# A nanobody against an acyl carrier protein

The target was an acyl carrier protein from Amycolatopsis magusensis, or possibly one domain of it. Proteins of this family shuttle growing acyl chains between enzymes.

Target sequence: MEKSTLADPREAEHLAEIADIVADLLSTTPERAAAAEDLLADFGIDSLVLIELFIRLERRYAVSISEDNITAVTSLRSVYEIVAERAGWLA

The binder was a 122-residue nanobody, numbered here sequentially along its chain rather than by an antibody scheme.

Starting nanobody: QVQLQESGGGLVQAGGSLRLSCAASGNLFRIILMGWYRQAPGKERELVAGIFSNGITNYADSVKGRFTISRDNAKNTVYLQMNSLKPEDTAVYYCAVFRLLSGRFTDYNLYWGQGTQVTVSS

In silico complex, binder last:
Amino acid sequence: MEKSTLADPREAEHLAEIADIVADLLSTTPERAAAAEDLLADFGIDSLVLIELFIRLERRYAVSISEDNITAVTSLRSVYEIVAERAGWLA
Amino acid sequence: QVQLQESGGGLVQAGGSLRLSCAASGNLFRIILMGWYRQAPGKERELVAGIFSNGITNYADSVKGRFTISRDNAKNTVYLQMNSLKPEDTAVYYCAVFRLLSGRFTDYNLYWGQGTQVTVSS
């Protein structure tokens, strides 16, 4: 048995939840947050906002996020992937 | 148990420059972010600039291009170079340090300096 190709059966729900968190932090809509190609460039996400984002994600999903992931945040998709790995959503 | 010592505030004319310093001492393990916030009378405390332990920096839009945050690792000191100062920059400036206690972002201490007044006259 090889390692399974990983998919989150609740991906759409989890992406929507994370979009809501990001949109609240950025004072924008979930649709605009999800459409951004680069959250840092498009919304001016800075290191203090990233800290708050990670605090909210850890609290919401009861996960531990490495500080090394700070440089991995580029899009809503990348934020989802950080959480999905730590939360074990990929089956 | 992080102690913060701020300095460098004062009165300056618009267009002038100031340099703030914040020296950290005590338990410096897992300090992931050092930064500056400011608070003007009757307003909420707002972000000015931050610097992560890996050197990544960020700035409030209102100060981009005018302020520069930097860090001297040998002295455990963070600096805020403030150029082209405007009356709108008048505030008490606070040094802040985020230290992780257990490696989780939800398990942290936030340390604040006592604040240093910056006053920019027109």

The site on the target was mostly helical. It combined a hydrophobic patch (L48, I51, F54, I55, I65 and I70) with polar and charged neighbours, including D46, S47, E58, R59, S64, E67 and T71.

At the start, the binder's L33 in CDR1 lay against target S47, L48 and I51. CDR2 reached target D46, S47, I51, I70 and T71, while CDR3 spread across much of the patch and onto target E58 and R59.

Nothing was measured in a laboratory: all structures were predicted, and each outcome was judged from a computed rating of the interface. Each design was made from the best one so far, called the parent, and compared with it.

## L33F and T106S

With L33F in CDR1 and T106S in CDR3, the modelled interface improved. F33 covered target S47, L48 and I51 as leucine had, but with a broader hydrophobic face. S106 gave up threonine's packing on target I55 and added hydrogen bonds to target E58 and R59, one through its backbone. The binder's S53 also gained a hydrogen bond to target E67. Either change could have been responsible, and both were carried forward.

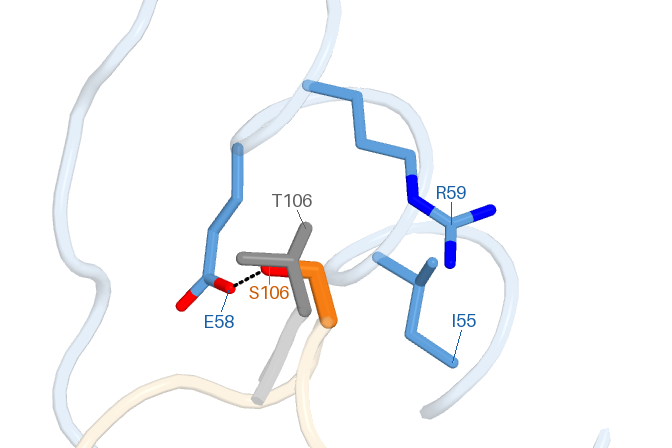
T106S beside target I55, E58 and R59, with the old side chain gray, the new one orange and target residues blue. In every panel, a dashed line is a polar contact in that particular model; the text counts only contacts that most of the models share.

## F98Y and F105E

Combining F98Y and F105E, both in CDR3, made predicted affinity fall sharply. No reliable pose emerged. In the parent, F98 had rested on target I51 and I55, and F105 had spanned I51, F54, I55, I65 and their polar neighbours. Glutamate would have put a negative charge on that greasy surface, between target E58 and E67. This was the likelier cause, though burying the tyrosine hydroxyl may also have hurt.

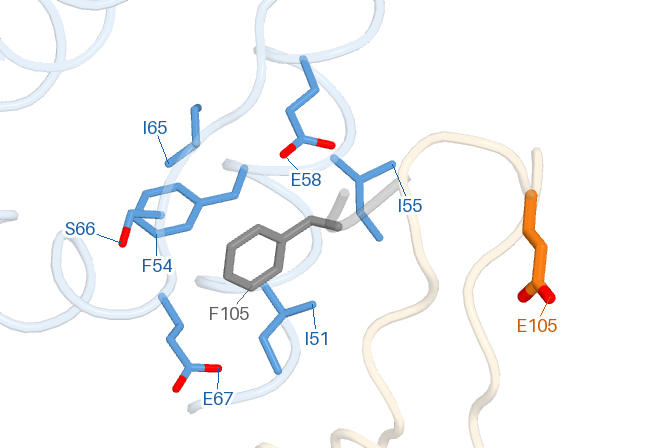
F105E laid onto the parent's pose, near target I51, F54, I55, E58, I65 and E67.

## S106K

The single change S106K gave a much poorer predicted binder. The model could not place it with confidence. Serine had hydrogen-bonded to target E58 and R59. Lysine might seem a natural partner for E58, but it is long and would also have brought positive charge close to R59.

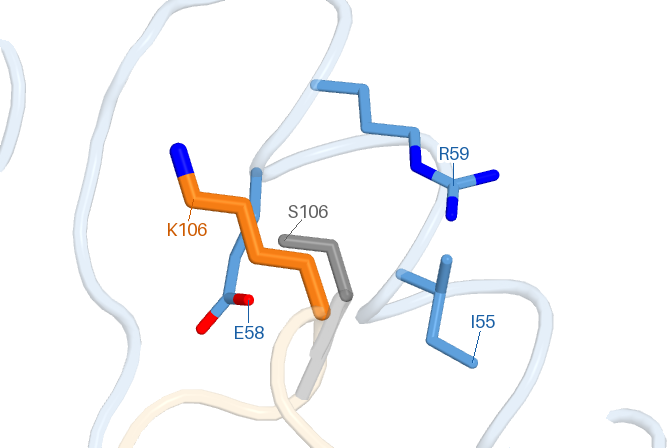
S106K with target I55, E58 and R59.

## S53H and F105R

A design carrying S53H in CDR2 and F105R in CDR3 came out far behind in the prediction. It too lacked a dependable pose. Histidine replaced the small hydroxyl that had bonded to target E67, and arginine replaced the ring on the hydrophobic patch. Designs with either charge at 105 had now fared badly, which suggested a need for a nonpolar side chain, although neither charge was tested alone.

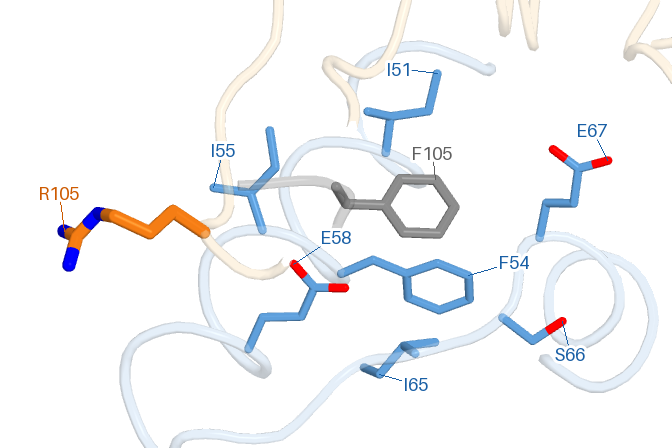
F105R laid onto the parent's pose, near target I51, F54, I55, E58, I65 and E67.

## F33W and S106F

When F33W and S106F were introduced, the modelled interface deteriorated. W33 kept the same partners and added a hydrogen bond to target S47. F106 packed on target I55, E58 and R59 but retained only the backbone hydrogen bond to E58. Elsewhere, the binder's Y37 and N58 lost hydrogen bonds, and F98 left target I55. The two larger side chains may have unsettled their neighbours.

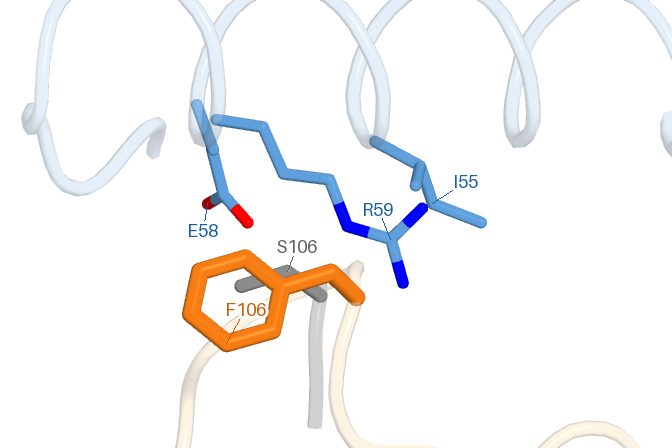
S106F with target I55, E58 and R59.

## I32V and S106K

Paired with I32V in CDR1, S106K was predicted to bind worse than the parent. V32 touched target E67 just as isoleucine had. K106 lay along target E58 and R59 and kept its backbone bond to E58, but serine's other hydrogen bonds were gone and no salt bridge replaced them. The contacts did not explain why the setback was milder than with S106K alone.

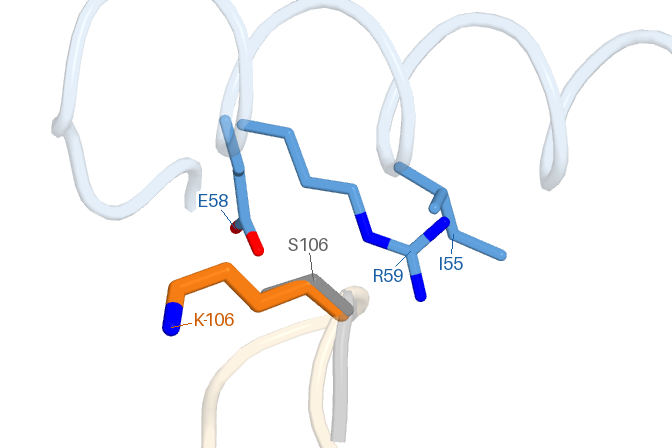
S106K, in the design with I32V, beside target I55, E58 and R59.

## I56V and F105I

Predicted affinity rose with I56V in CDR2 and F105I in CDR3. V56 stayed on target T71. I105 packed on target I51, I55, E58 and I70, a shorter reach than phenylalanine's, and preserved the backbone bond to E58. In CDR2, N54 gained hydrogen bonds to target D68 and T71 and F52 reached T71, while N58 lost its bond to the backbone of target S47.

Trimming two side chains while keeping them hydrophobic may have let CDR2 settle more closely. The pair was retained, with their separate contributions unknown.

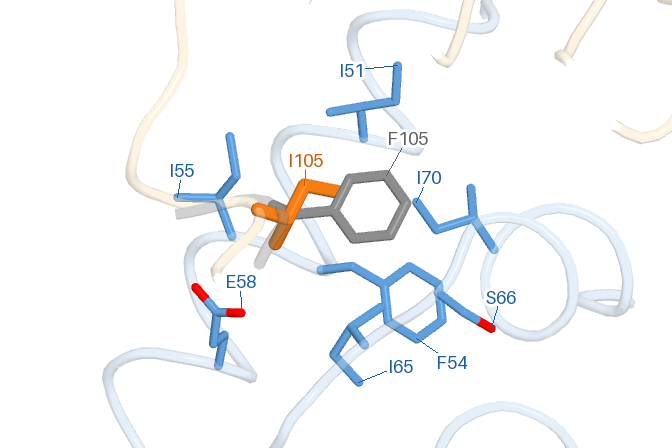
F105I among target I51, F54, I55, E58, I65, S66 and I70.

## L110F

On its own, L110F in CDR3 made the modelled interface deteriorate badly. Leucine had packed on target L48, whereas phenylalanine found no lasting contact. Two framework residues suffered as well: W112 lost target L48, and Y37 lost both its packing and its hydrogen bond with target D46. The rigid ring probably did not fit the space around L48, so a change that conserved hydrophobicity still disrupted several contacts.

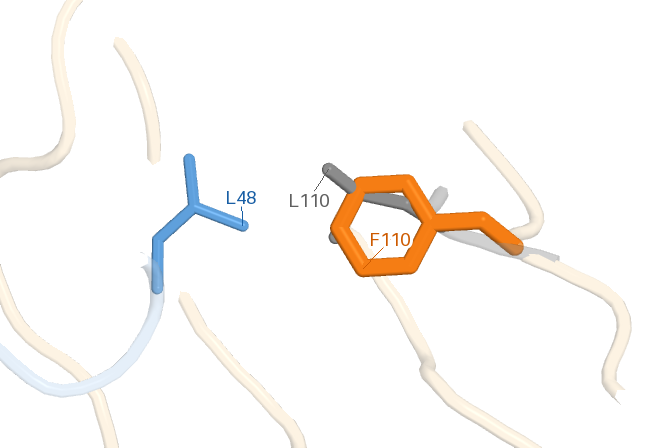
L110F beside target L48.

## L100R

Another lone CDR3 change, L100R, produced a better predicted binder. Leucine had made no consistent contact, and arginine only grazed target I65 and E67. The binder's S106 gained packing on target I55 and a backbone bond to R59. A positive charge near this acidic edge may have helped, but arginine's own contacts were too faint to explain the gain. R100 was carried forward.

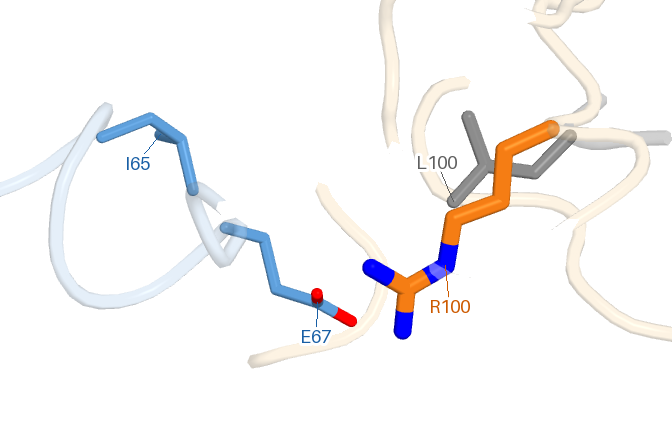
L100R near target I65 and E67.

## R104E and I105L

The adjacent CDR3 changes R104E and I105L came out behind in the prediction. R104 had packed on target E58 and A62 and hydrogen-bonded to the backbone of A62. Glutamate merely brushed E58, whose charge it shared. L105 still covered the hydrophobic patch, but S106 lost the two contacts it had just gained. Charge reversal at 104 seemed the more likely cause, though it was not isolated.

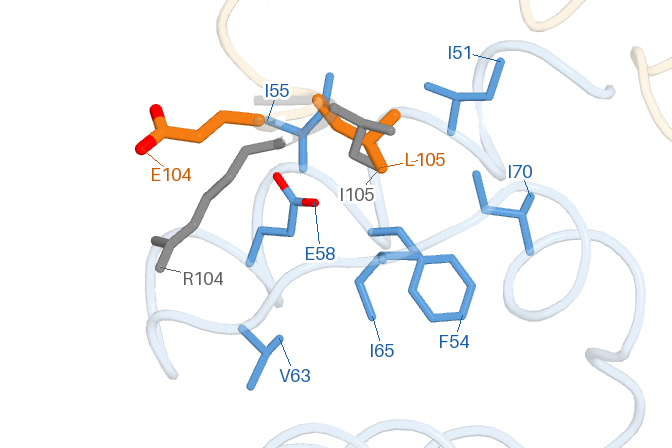
R104E and I105L with target I51, F54, I55, E58, V63, I65 and I70.

## G103D and Y108K

With G103D and Y108K in CDR3, the nanobody was predicted to bind far worse. The backbone of G103 had hydrogen-bonded to target S64, and Y108 had rested on target I55. Neither replacement held a contact, and I105 lost target F54 and its backbone bond to E58. R100 formed a salt bridge with target E58, which did not compensate. The loop may have depended on glycine's flexibility, tyrosine's packing or both.

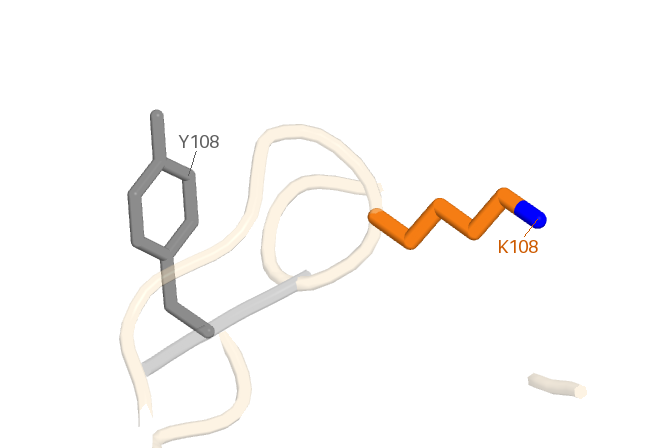
Y108K with the parent laid onto the new pose, and no target residue close enough to be drawn.

## S53T and N54V

Predicted affinity fell after S53T and N54V were made in CDR2. T53 lost serine's hydrogen bond to target E67, despite keeping a hydroxyl. V54 still touched E67 but had no amide to bond with target D68 and T71. This polar edge appeared to suit well-placed hydrogen-bonding groups better than branched side chains.

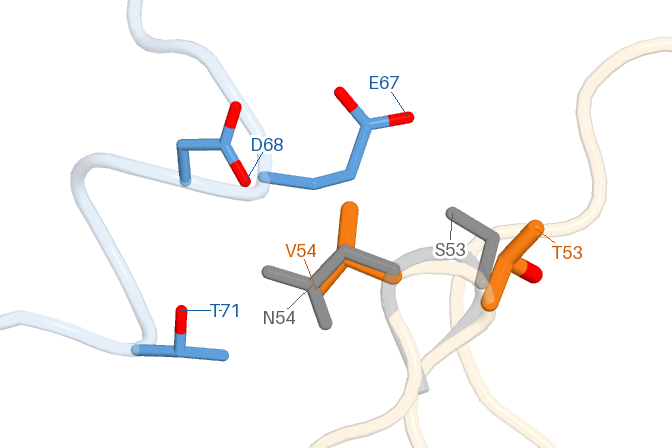
S53T and N54V with target E67, D68 and T71.

## F52Y and N58Q

Two other CDR2 changes, F52Y and N58Q, came out ahead in the prediction. Y52 kept the ring's contacts with target S47, I51, I70 and T71. N58 had hydrogen-bonded only to target S47. Glutamine, one carbon longer, kept that bond, added bonds to the backbones of target I45 and S47, and packed on D46. The extra reach was a plausible explanation, although tyrosine may have contributed. This design became the parent.

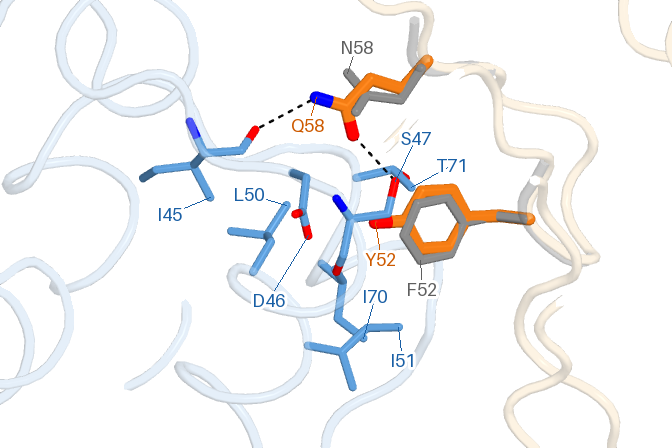
F52Y and N58Q with target I45, D46, S47, L50, I51, I70 and T71.

## N54M and G103R

The design with N54M in CDR2 and G103R in CDR3 was a far poorer predicted binder. M54 touched target E67, D68 and T71 without asparagine's hydrogen bonds. R103 only skimmed target E58 and S64, and the backbone bond to S64 disappeared. Like aspartate before it, arginine did not preserve glycine's contact, hinting that the loop needed a shape that glycine allowed.

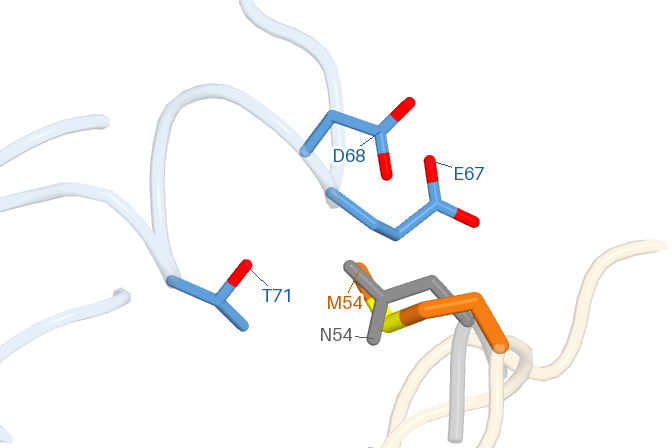
N54M beside target E67, D68 and T71.

## F33V and S106G

Introducing F33V and S106G caused a steep fall in predicted affinity. No trustworthy pose remained. Valine offered much less surface to target L48 and I51. Glycine removed the hydroxyl that had bonded to target E58 and may have loosened the backbone as well. Either loss could have mattered.

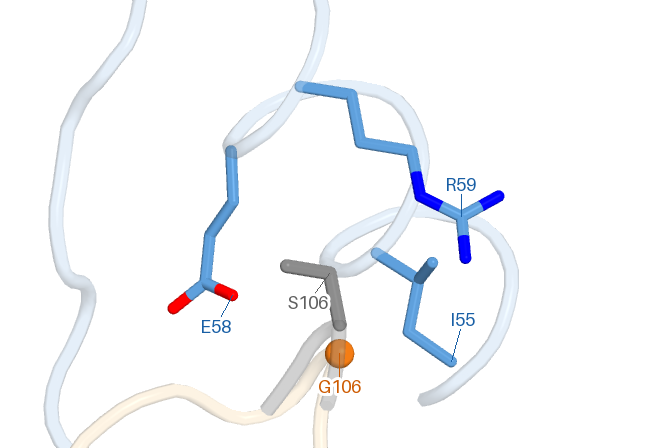
S106G with target I55, E58 and R59.

## Y52Q and N54H

For Y52Q with N54H, both in CDR2, the modelled interface deteriorated severely. The model settled on no convincing arrangement. Glutamine removed the ring that had covered target I51 and I70. Histidine can form hydrogen bonds, but its different shape may not have matched target D68 and T71 as asparagine's had.

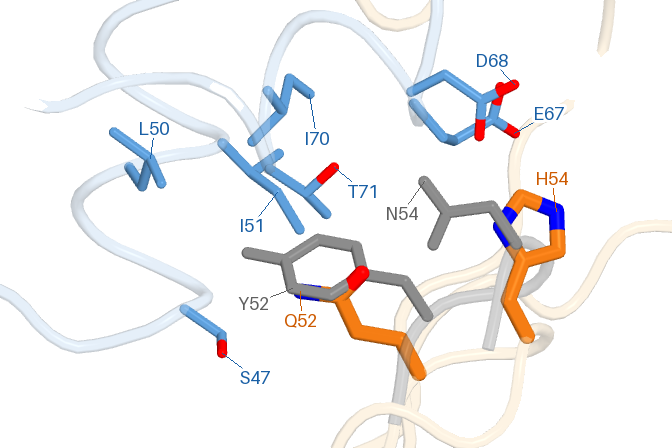
Y52Q and N54H with target S47, L50, I51, E67, D68, I70 and T71.

## G103N and S106D

Together, G103N and S106D were predicted to bind much worse. N103 lost the backbone bond to target S64. D106 formed a salt bridge with target R59 but gave up serine's bonds to E58, which may have repelled it. R100 again paired with target E58, while I105 left target F54. As in the G103D design, new salt bridges did not make up for lost packing and backbone bonds.

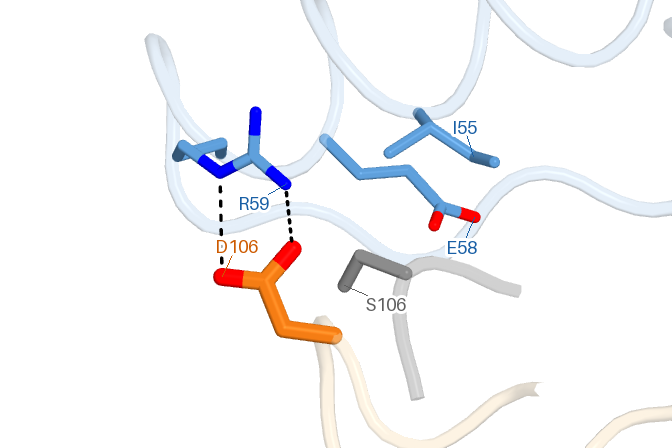
S106D with target I55, E58 and R59.

## The resulting nanobody

The best design was the one completed by F52Y and N58Q, which also carried L33F, I56V, L100R, F105I and T106S. It was predicted to bind far better than the starting nanobody, and its interface was modelled with confidence.

Final sequence: QVQLQESGGGLVQAGGSLRLSCAASGNLFRIIFMGWYRQAPGKERELVAGIYSNGVTQYADSVKGRFTISRDNAKNTVYLQMNSLKPEDTAVYYCAVFRRLSGRISDYNLYWGQGTQVTVSS

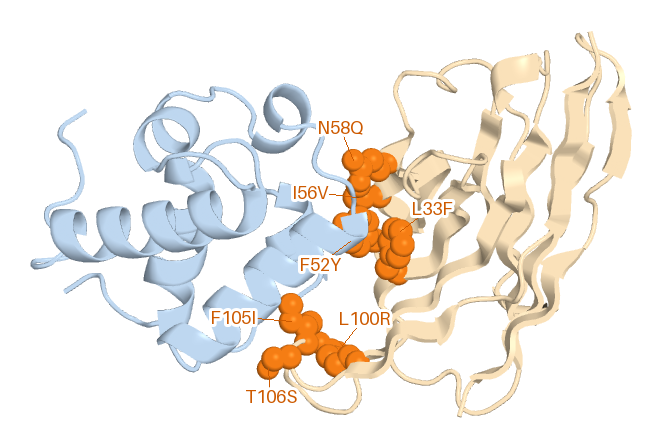
The final complex, with the target pale blue, the binder pale orange and side chains that differ from the start shown as orange spheres.

## What the target wanted from a binder

The predictions favored closely fitted nonpolar cover for the target's hydrophobic patch. Binder F33, Y52 and F98 supplied rings around target I51, while I105 and Y108 covered I55. At target L48, leucine was clearly preferred to phenylalanine at binder position 110, alongside framework Y37 and W112.

Around the patch, they favored neutral hydrogen-bonding groups on the binder: S53 for target E67, N54 for D68 and T71, Q58 for I45 and S47, and compact S106 for E58 and R59. Glycine at 103 accompanied the backbone bond to target S64, and arginine suited positions 100 and 104 near the acidic edge.

The designs that fell behind in the prediction argued against charge at 105, against bulky or charged residues or glycine at 106, and against replacing N54, G103 or the rings at 52 and 108. Most of these changes came in pairs, so only L100R, L110F and S106K gave direct evidence from a single change to the parent.